Side-chain substitutions in a nanobody against an anti-sigma factor antagonist

The target is an anti-sigma factor antagonist from Streptosporangiaceae.

Target sequence: MRHQHLPGLSLIALAGEIDRTTSAQLADYVARVRRAGDHVVFDLTELRFLDSSGLRVLLMCAQACAAEGVQVHLAGARAAPARLLTTTGLGGHLPVHAEVEQAITAAVTQGG

Starting nanobody, numbered sequentially: QVQLVESGGGLVQAGGSLRLSCAASGYIFGHYIIGWFRQAPGKEREGVAAMLSGSGFPLYADSVKGRFTISRDKGKNTVYLQMDSLKPEDTATYYCAALRLPTSPNDLDHWGQGTQVTVSS

Backbone model:
Amino acid sequence: MRHQHLPGLSLIALAGEIDRTTSAQLADYVARVRRAGDHVVFDLTELRFLDSSGLRVLLMCAQACAAEGVQVHLAGARAAPARLLTTTGLGGHLPVHAEVEQAITAAVTQGG
Amino acid sequence: QVQLVESGGGLVQAGGSLRLSCAASGYIFGHYIIGWFRQAPGKEREGVAAMLSGSGFPLYADSVKGRFTISRDKGKNTVYLQMDSLKPEDTATYYCAALRLPTSPNDLDHWGQGTQVTVSS
């Protein structure tokens, strides 16, 4: 997992597999690196696997961000993670973008 | 291989202006976010201004909006930060960075060595 604090947002890159054995580690990482008041973009480009336990972590981050008036954006999902997002209909609850640049642009133009 | 060299730092009075330059030795406008980050002693490094690859869409920290302007000259392979209405709290080491987008564990982010900006009251 890697992160960058861009102007006005936190970019968090996920890689490998996020499942019930790793989701607590993801939750701890997100809590440690997220800055209050920043929009969050999750870069899923290198993510090979995501299940419901990982998805729950992303939704909890979105709830925390919503309480601060900012949003979570998901970007770059491929293969199995992309299918999970489609199957669950998550795009109706969180912004999902094909590319990371689209998510960054949306985050900063939406919330200012 | 990308190498970044910052210049234009210095000492300036509050209310003054500086222009930082970041000259690159490789192509930086396709797969990178190019931007300026700063770090004051005892503080965490923070993003100041950045420019999306390709589109040139600018991002600014709230603390510098309206005072700083990021720009680029593709012909010179150079990114600039125009800093106006400088304040003592802008004092920091300023770093140019080219951050790979999308992020990759096998890809290199590129950082300059930094240039000092000091704003006296």

All structures and binding effects described here are predicted by computation, not measured in a laboratory.

The first round makes the nanobody substitutions L52->H/F57->M, and predicted binding is sharply reduced. In CDR2, L52 lies against the target's E101 and I104, and F57 covers its T105, V108 and T109. The variant cannot be placed reliably on the target, so the loss of hydrophobic fit along this helix is only a plausible cause. The starting design remains the incumbent.

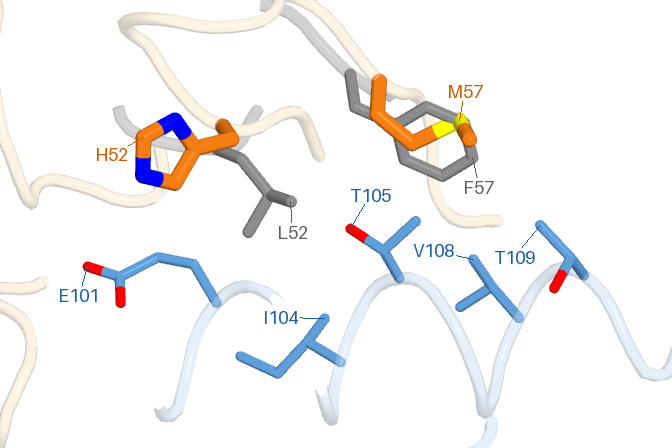
L52->H/F57->M near target E101, I104, T105, V108 and T109, with old side chains gray, new ones orange and target residues blue. Each close-up shows one of several predicted models, with close polar atoms joined by dashes; only those that persist from model to model count as bonds in the text.

The next round, I33->R/L101->I, is predicted to diminish binding greatly. The nanobody's I33 rests on target L6, and its L101 on target V100. Again no dependable complex emerges. A charged arginine seems a poor partner for leucine, although the two substitutions are not tested separately.

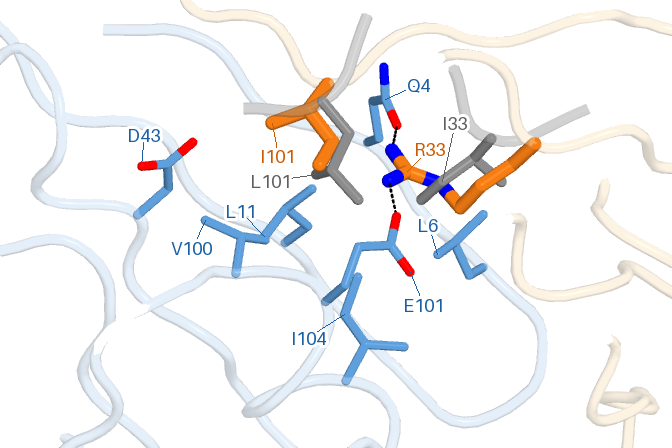
I33->R/L101->I with target residues including L6, V100 and E101.

L99->F, in CDR3, is predicted to boost binding. Leucine reaches the target's Q4, whereas phenylalanine spans both Q4 and L6, so the broader ring probably covers more of this strand. The nanobody's H31 also gains a hydrogen bond to target E101. This design becomes the incumbent.

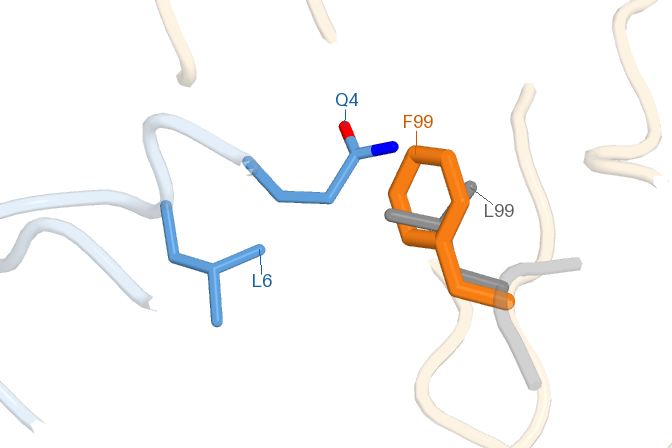
L99->F beside target Q4 and L6.

With H31->Y/T103->S, predicted binding is essentially unchanged. Tyrosine gives up the histidine's hydrogen bond to target E101. Serine keeps the backbone hydrogen bond that threonine makes to target D43 and adds a bond to target R2. Loss and gain may cancel, and neither substitution is kept.

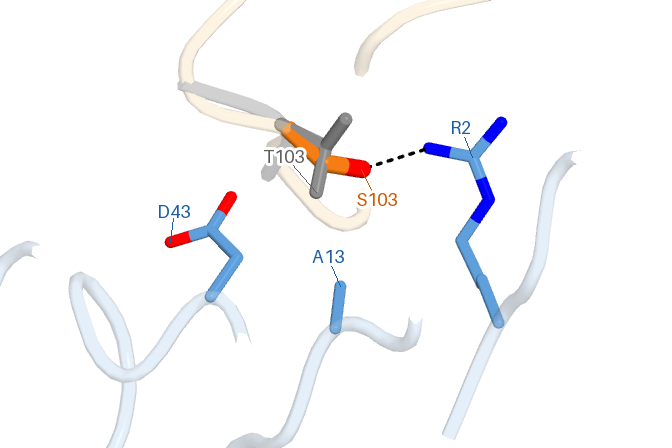
T103->S with target R2, A13 and D43.

F99->L/D107->S is predicted to be harmful. Returning to leucine forfeits the contact with target L6, and the nanobody also loses the H31 bond to target E101 and the P105 contact with target E46. Position 107 only grazes target R2 in either form, which makes the missing ring the likelier cause. F99 stays.

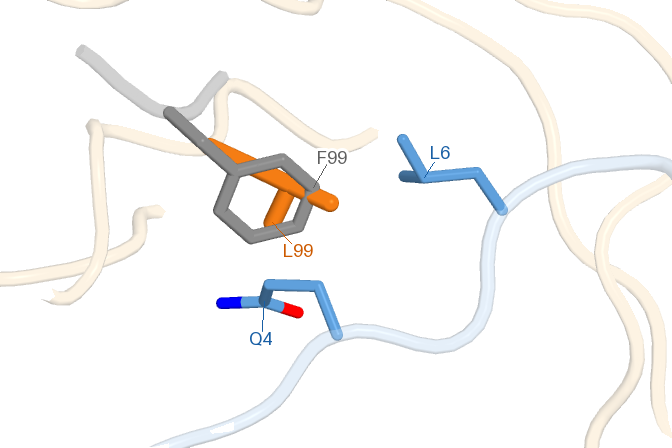
F99->L beside target Q4 and L6.

The pair F99->W/L101->I is predicted to be harmless, though it brings no gain and is not adopted. Tryptophan covers target Q4 and L6 as phenylalanine does, suggesting room for either aromatic ring. Isoleucine settles against target V100 and E101, which leucine only brushes in the incumbent. Its tolerance here points toward I33->R as the trouble in the second round.

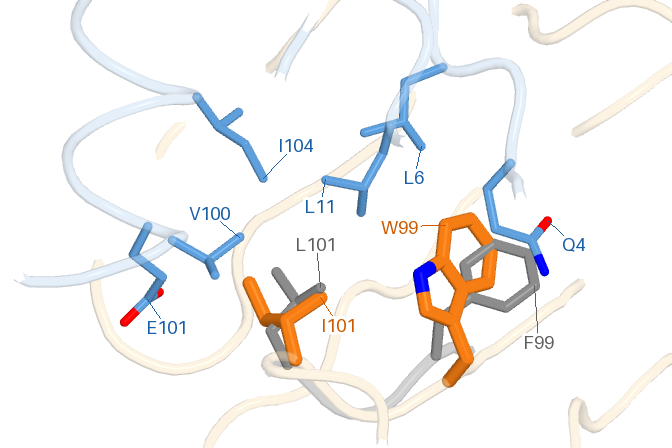
F99->W/L101->I with target residues including Q4, L6, V100 and E101.

Predicted binding is improved by G54->R/T103->S. Serine again adds a hydrogen bond to target R2 while retaining the backbone bond to target D43. Arginine, in place of a glycine with no lasting contact, comes just within reach of target E101, and the nanobody's H31 loses its bond to that residue. Positive charge may suit this acidic patch, but neither substitution can be credited alone. Both enter the incumbent.

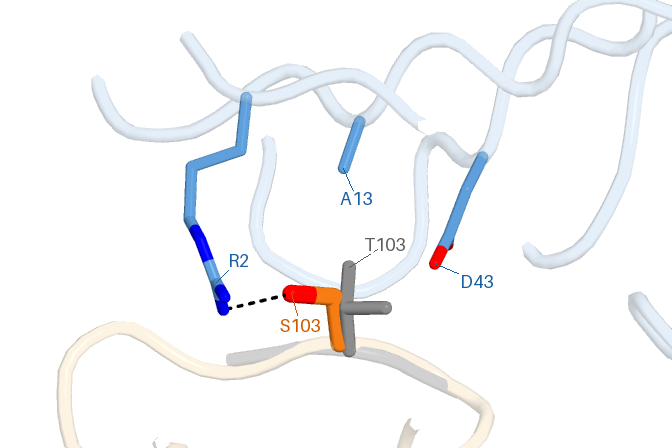
T103->S near target R2, A13 and D43.

P102->L is predicted to diminish binding severely. Leucine still meets target T45, as proline does, but the neighboring S103 and S104 lose their hydrogen bonds to target R2, and S103 its bond to target D43. New bonds from the nanobody's S53 and R54 to target E101 do not compensate. Proline restricts backbone rotation, and it probably holds CDR3 in the shape these neighbors need. It is retained.

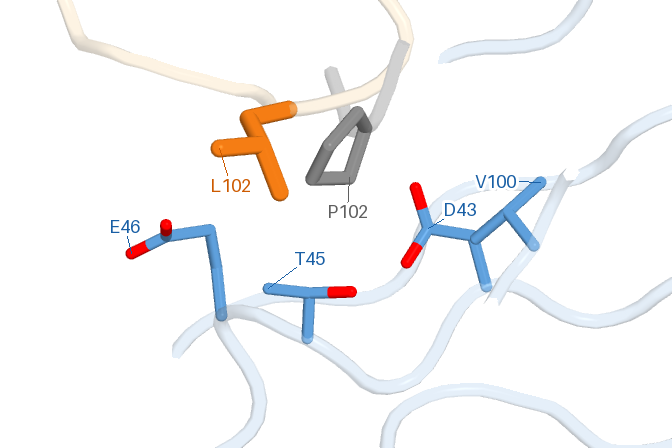
P102->L with target D43, T45, E46 and V100.

The following round, S103->D, reduces predicted binding. Serine bonds to target R2 and, through its backbone, to target D43, while aspartate keeps no consistent contact. Although a carboxylate could in principle pair with R2, repulsion from D43 may prevail. The incumbent stands.

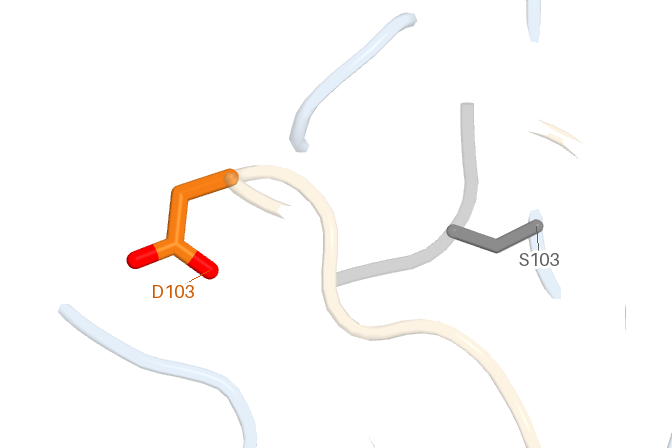
S103->D, with the old binder laid onto the new pose and no target residue close enough to be drawn.

A50->Y/L52->Y is predicted to be very harmful. In the incumbent, the small A50 sits against target P7, and L52 against target E101 and I104. The variant has no trustworthy placement, so its contacts cannot be read. The bulky rings may crowd a closely fitted surface, and both are discarded.

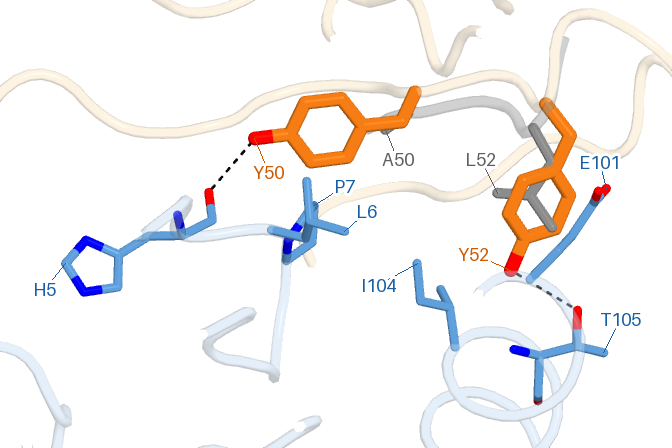
A50->Y/L52->Y with target residues including P7, E101 and I104.

F57->T/P58->L is predicted to be helpful. Phenylalanine lies across target T105 and V108. Threonine releases V108 but stays against T105 and forms a hydrogen bond with it, pairing like with like. L58 skims target V108, where proline has no regular partner. Elsewhere, the nanobody's L59 gains target L6, L101 gains target E101, and the S103 backbone bonds to target R2, while P105 leaves target E46 and D109 loses a salt bridge to R2. The benefit may come from this wider adjustment, and the pair is carried forward together.

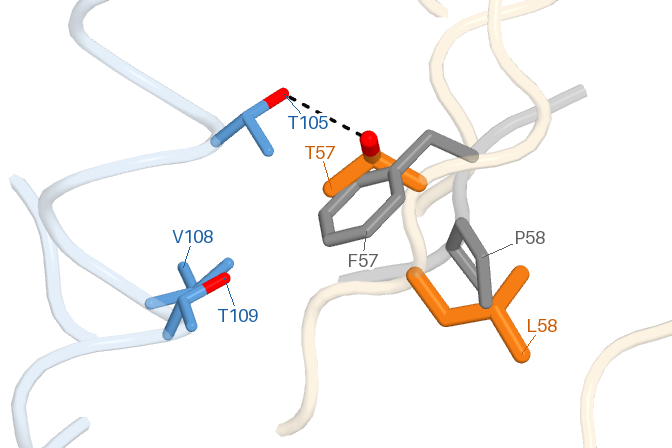
F57->T/P58->L near target T105, V108 and T109.

F99->V lowers predicted binding. The short valine only just reaches target Q4 and misses L6, both of which the ring covers. The nanobody's L59 also loses target L6, and S103 its backbone bond to target R2. New contacts, including framework F37 against target L6, do not make up the difference. Reach appears to matter here, and F99 is kept.

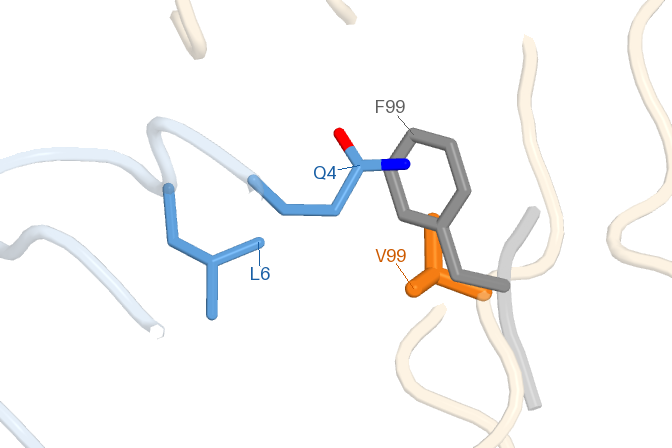
F99->V beside target Q4 and L6.

Predicted binding is also reduced with F99->I/D109->L. Isoleucine makes only glancing contact with target Q4 and L6, and leucine cannot supply the hydrogen bond that aspartate forms with Q4. The nanobody's L101 meanwhile shifts from target E101 to V100. Either substitution could loosen the hold on the strand, and neither is adopted.

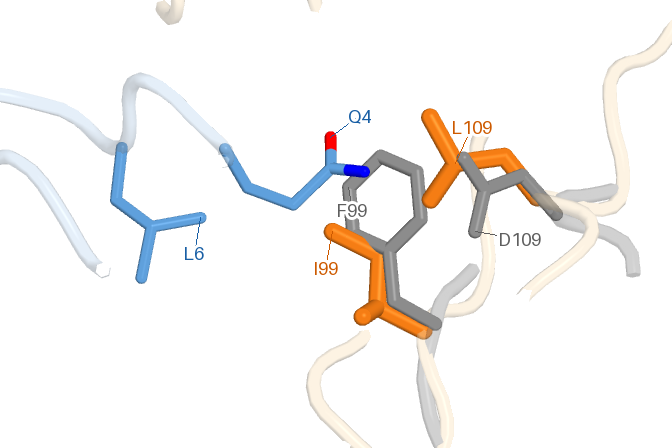
F99->I/D109->L beside target Q4 and L6.

H31->Y/P102->L is predicted to diminish binding. The histidine's bond to target E101, present again in the incumbent, disappears. L102 moves from target T45 to H3, Q4, L11 and A13, and bonds to target R2 through its backbone. The nanobody's S103 gains a bond to target D43 but loses one to R2, D109 releases target Q4, and L101 leaves target E101. The rearrangement fits the idea that proline organizes this loop, and the incumbent holds.

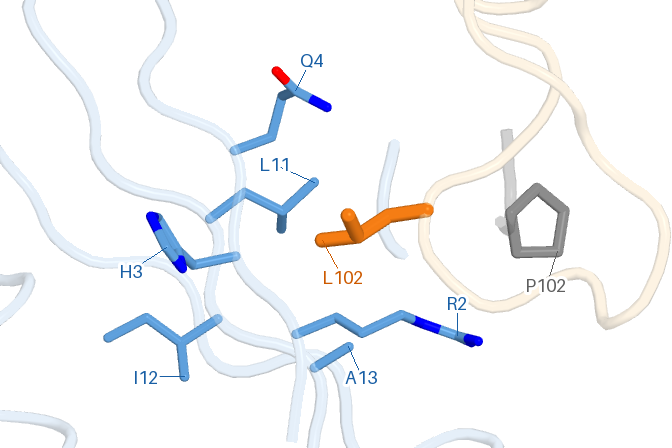
P102->L with target residues including R2, H3, Q4, L11 and A13, the old binder laid onto the new pose.

L59->M/F99->G is predicted to be harmful. Methionine preserves leucine's contacts with target L6, P7, I104 and V108, whereas glycine has no side chain to offer target Q4 and L6. The nanobody's L108 reaches Q4 instead, but P102 loses target T45 and S103 its bonds to target R2. Removal of the ring is the more probable cause, and the pair is dropped.

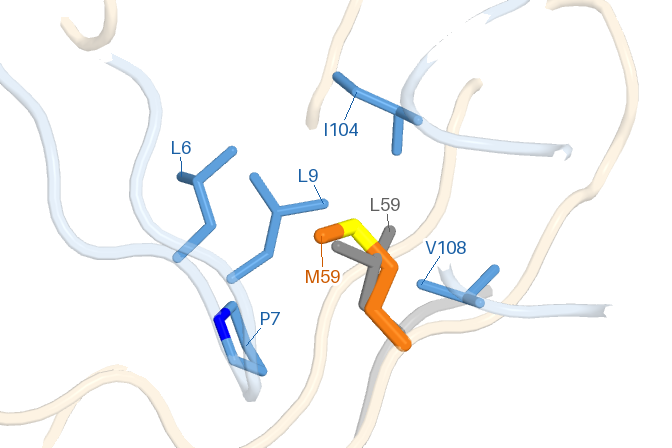
L59->M among target L6, P7, L9, I104 and V108.

With L59->V/F99->I, predicted binding falls steeply. V59 retains target P7 and V108 but no longer reaches L6 or I104, and I99 holds only target Q4, so both positions abandon L6. The nanobody's T57 also loses its close fit to target T105, and S103 its bonds to target R2, despite added contact from R54 and L101 along the helix. The shorter side chains probably leave the hydrophobic patch underfilled. The incumbent is unaffected.

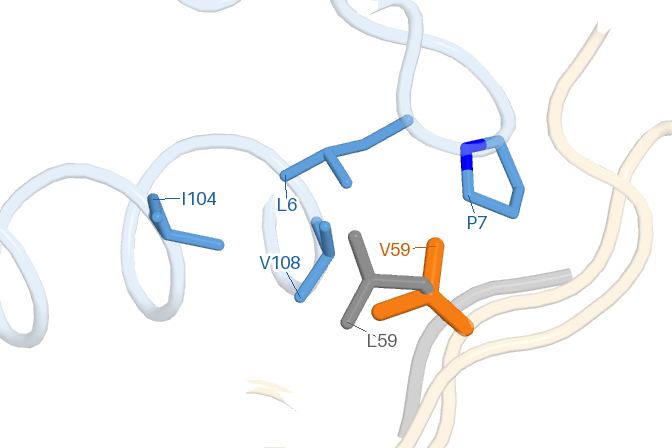
L59->V among target L6, P7, I104 and V108.

N106->D leaves predicted binding about the same. Neither asparagine nor aspartate engages the target consistently, so the added charge presumably faces solvent. The substitution is not kept.

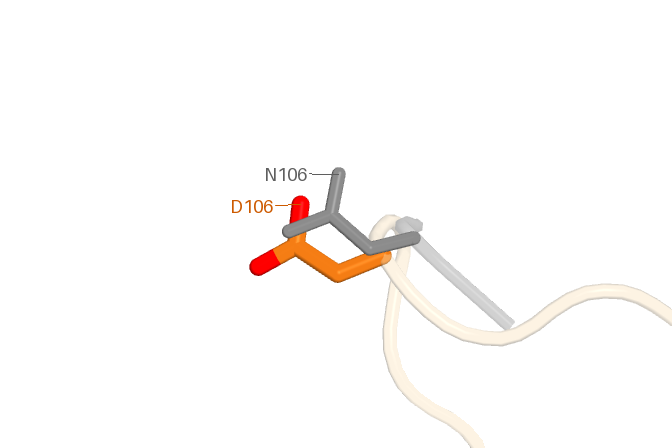
N106->D, with no target residue close enough to be drawn.

The best design overall carries G54->R/F57->T/P58->L/L99->F/T103->S, and its predicted binding is greatly improved over the start. In its confidently modelled complex, R54 forms a salt bridge with target E99.

Final nanobody: QVQLVESGGGLVQAGGSLRLSCAASGYIFGHYIIGWFRQAPGKEREGVAAMLSRSGTLLYADSVKGRFTISRDKGKNTVYLQMDSLKPEDTATYYCAAFRLPSSPNDLDHWGQGTQVTVSS

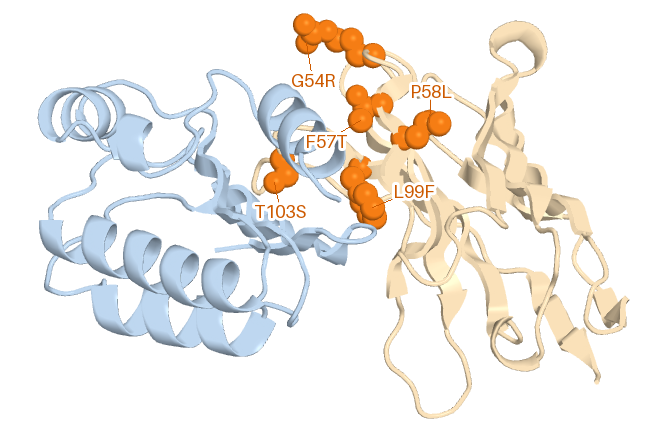
The whole final complex, with the target pale blue, the binder pale orange and side chains that differ from the start as orange spheres.

The predictions favor a binder that covers the target's Q4, L6 and P7 together with the helix bearing I104 and V108. On the nanobody, this calls for an aromatic ring at 99, phenylalanine or possibly tryptophan, and a long hydrophobic side chain such as leucine at 59. Around them, I33, a small A50 and L52 are best preserved, although each is altered only in pairs. Position 101 appears to accept leucine or isoleucine.

At the polar margins, the predictions favor P102 followed by a small hydroxyl side chain at 103, facing target R2 and D43. The preferred design also sets the nanobody's D109 against target Q4, T57 (accompanied by L58) against target T105, and H31 and R54 against the acidic E101 and E99, while framework E44 pairs with target R35. The choices to avoid are aliphatic residues or glycine at 99, leucine at 102 and aspartate at 103, and probably also arginine at 33, valine at 59 and bulky rings at 50 and 52.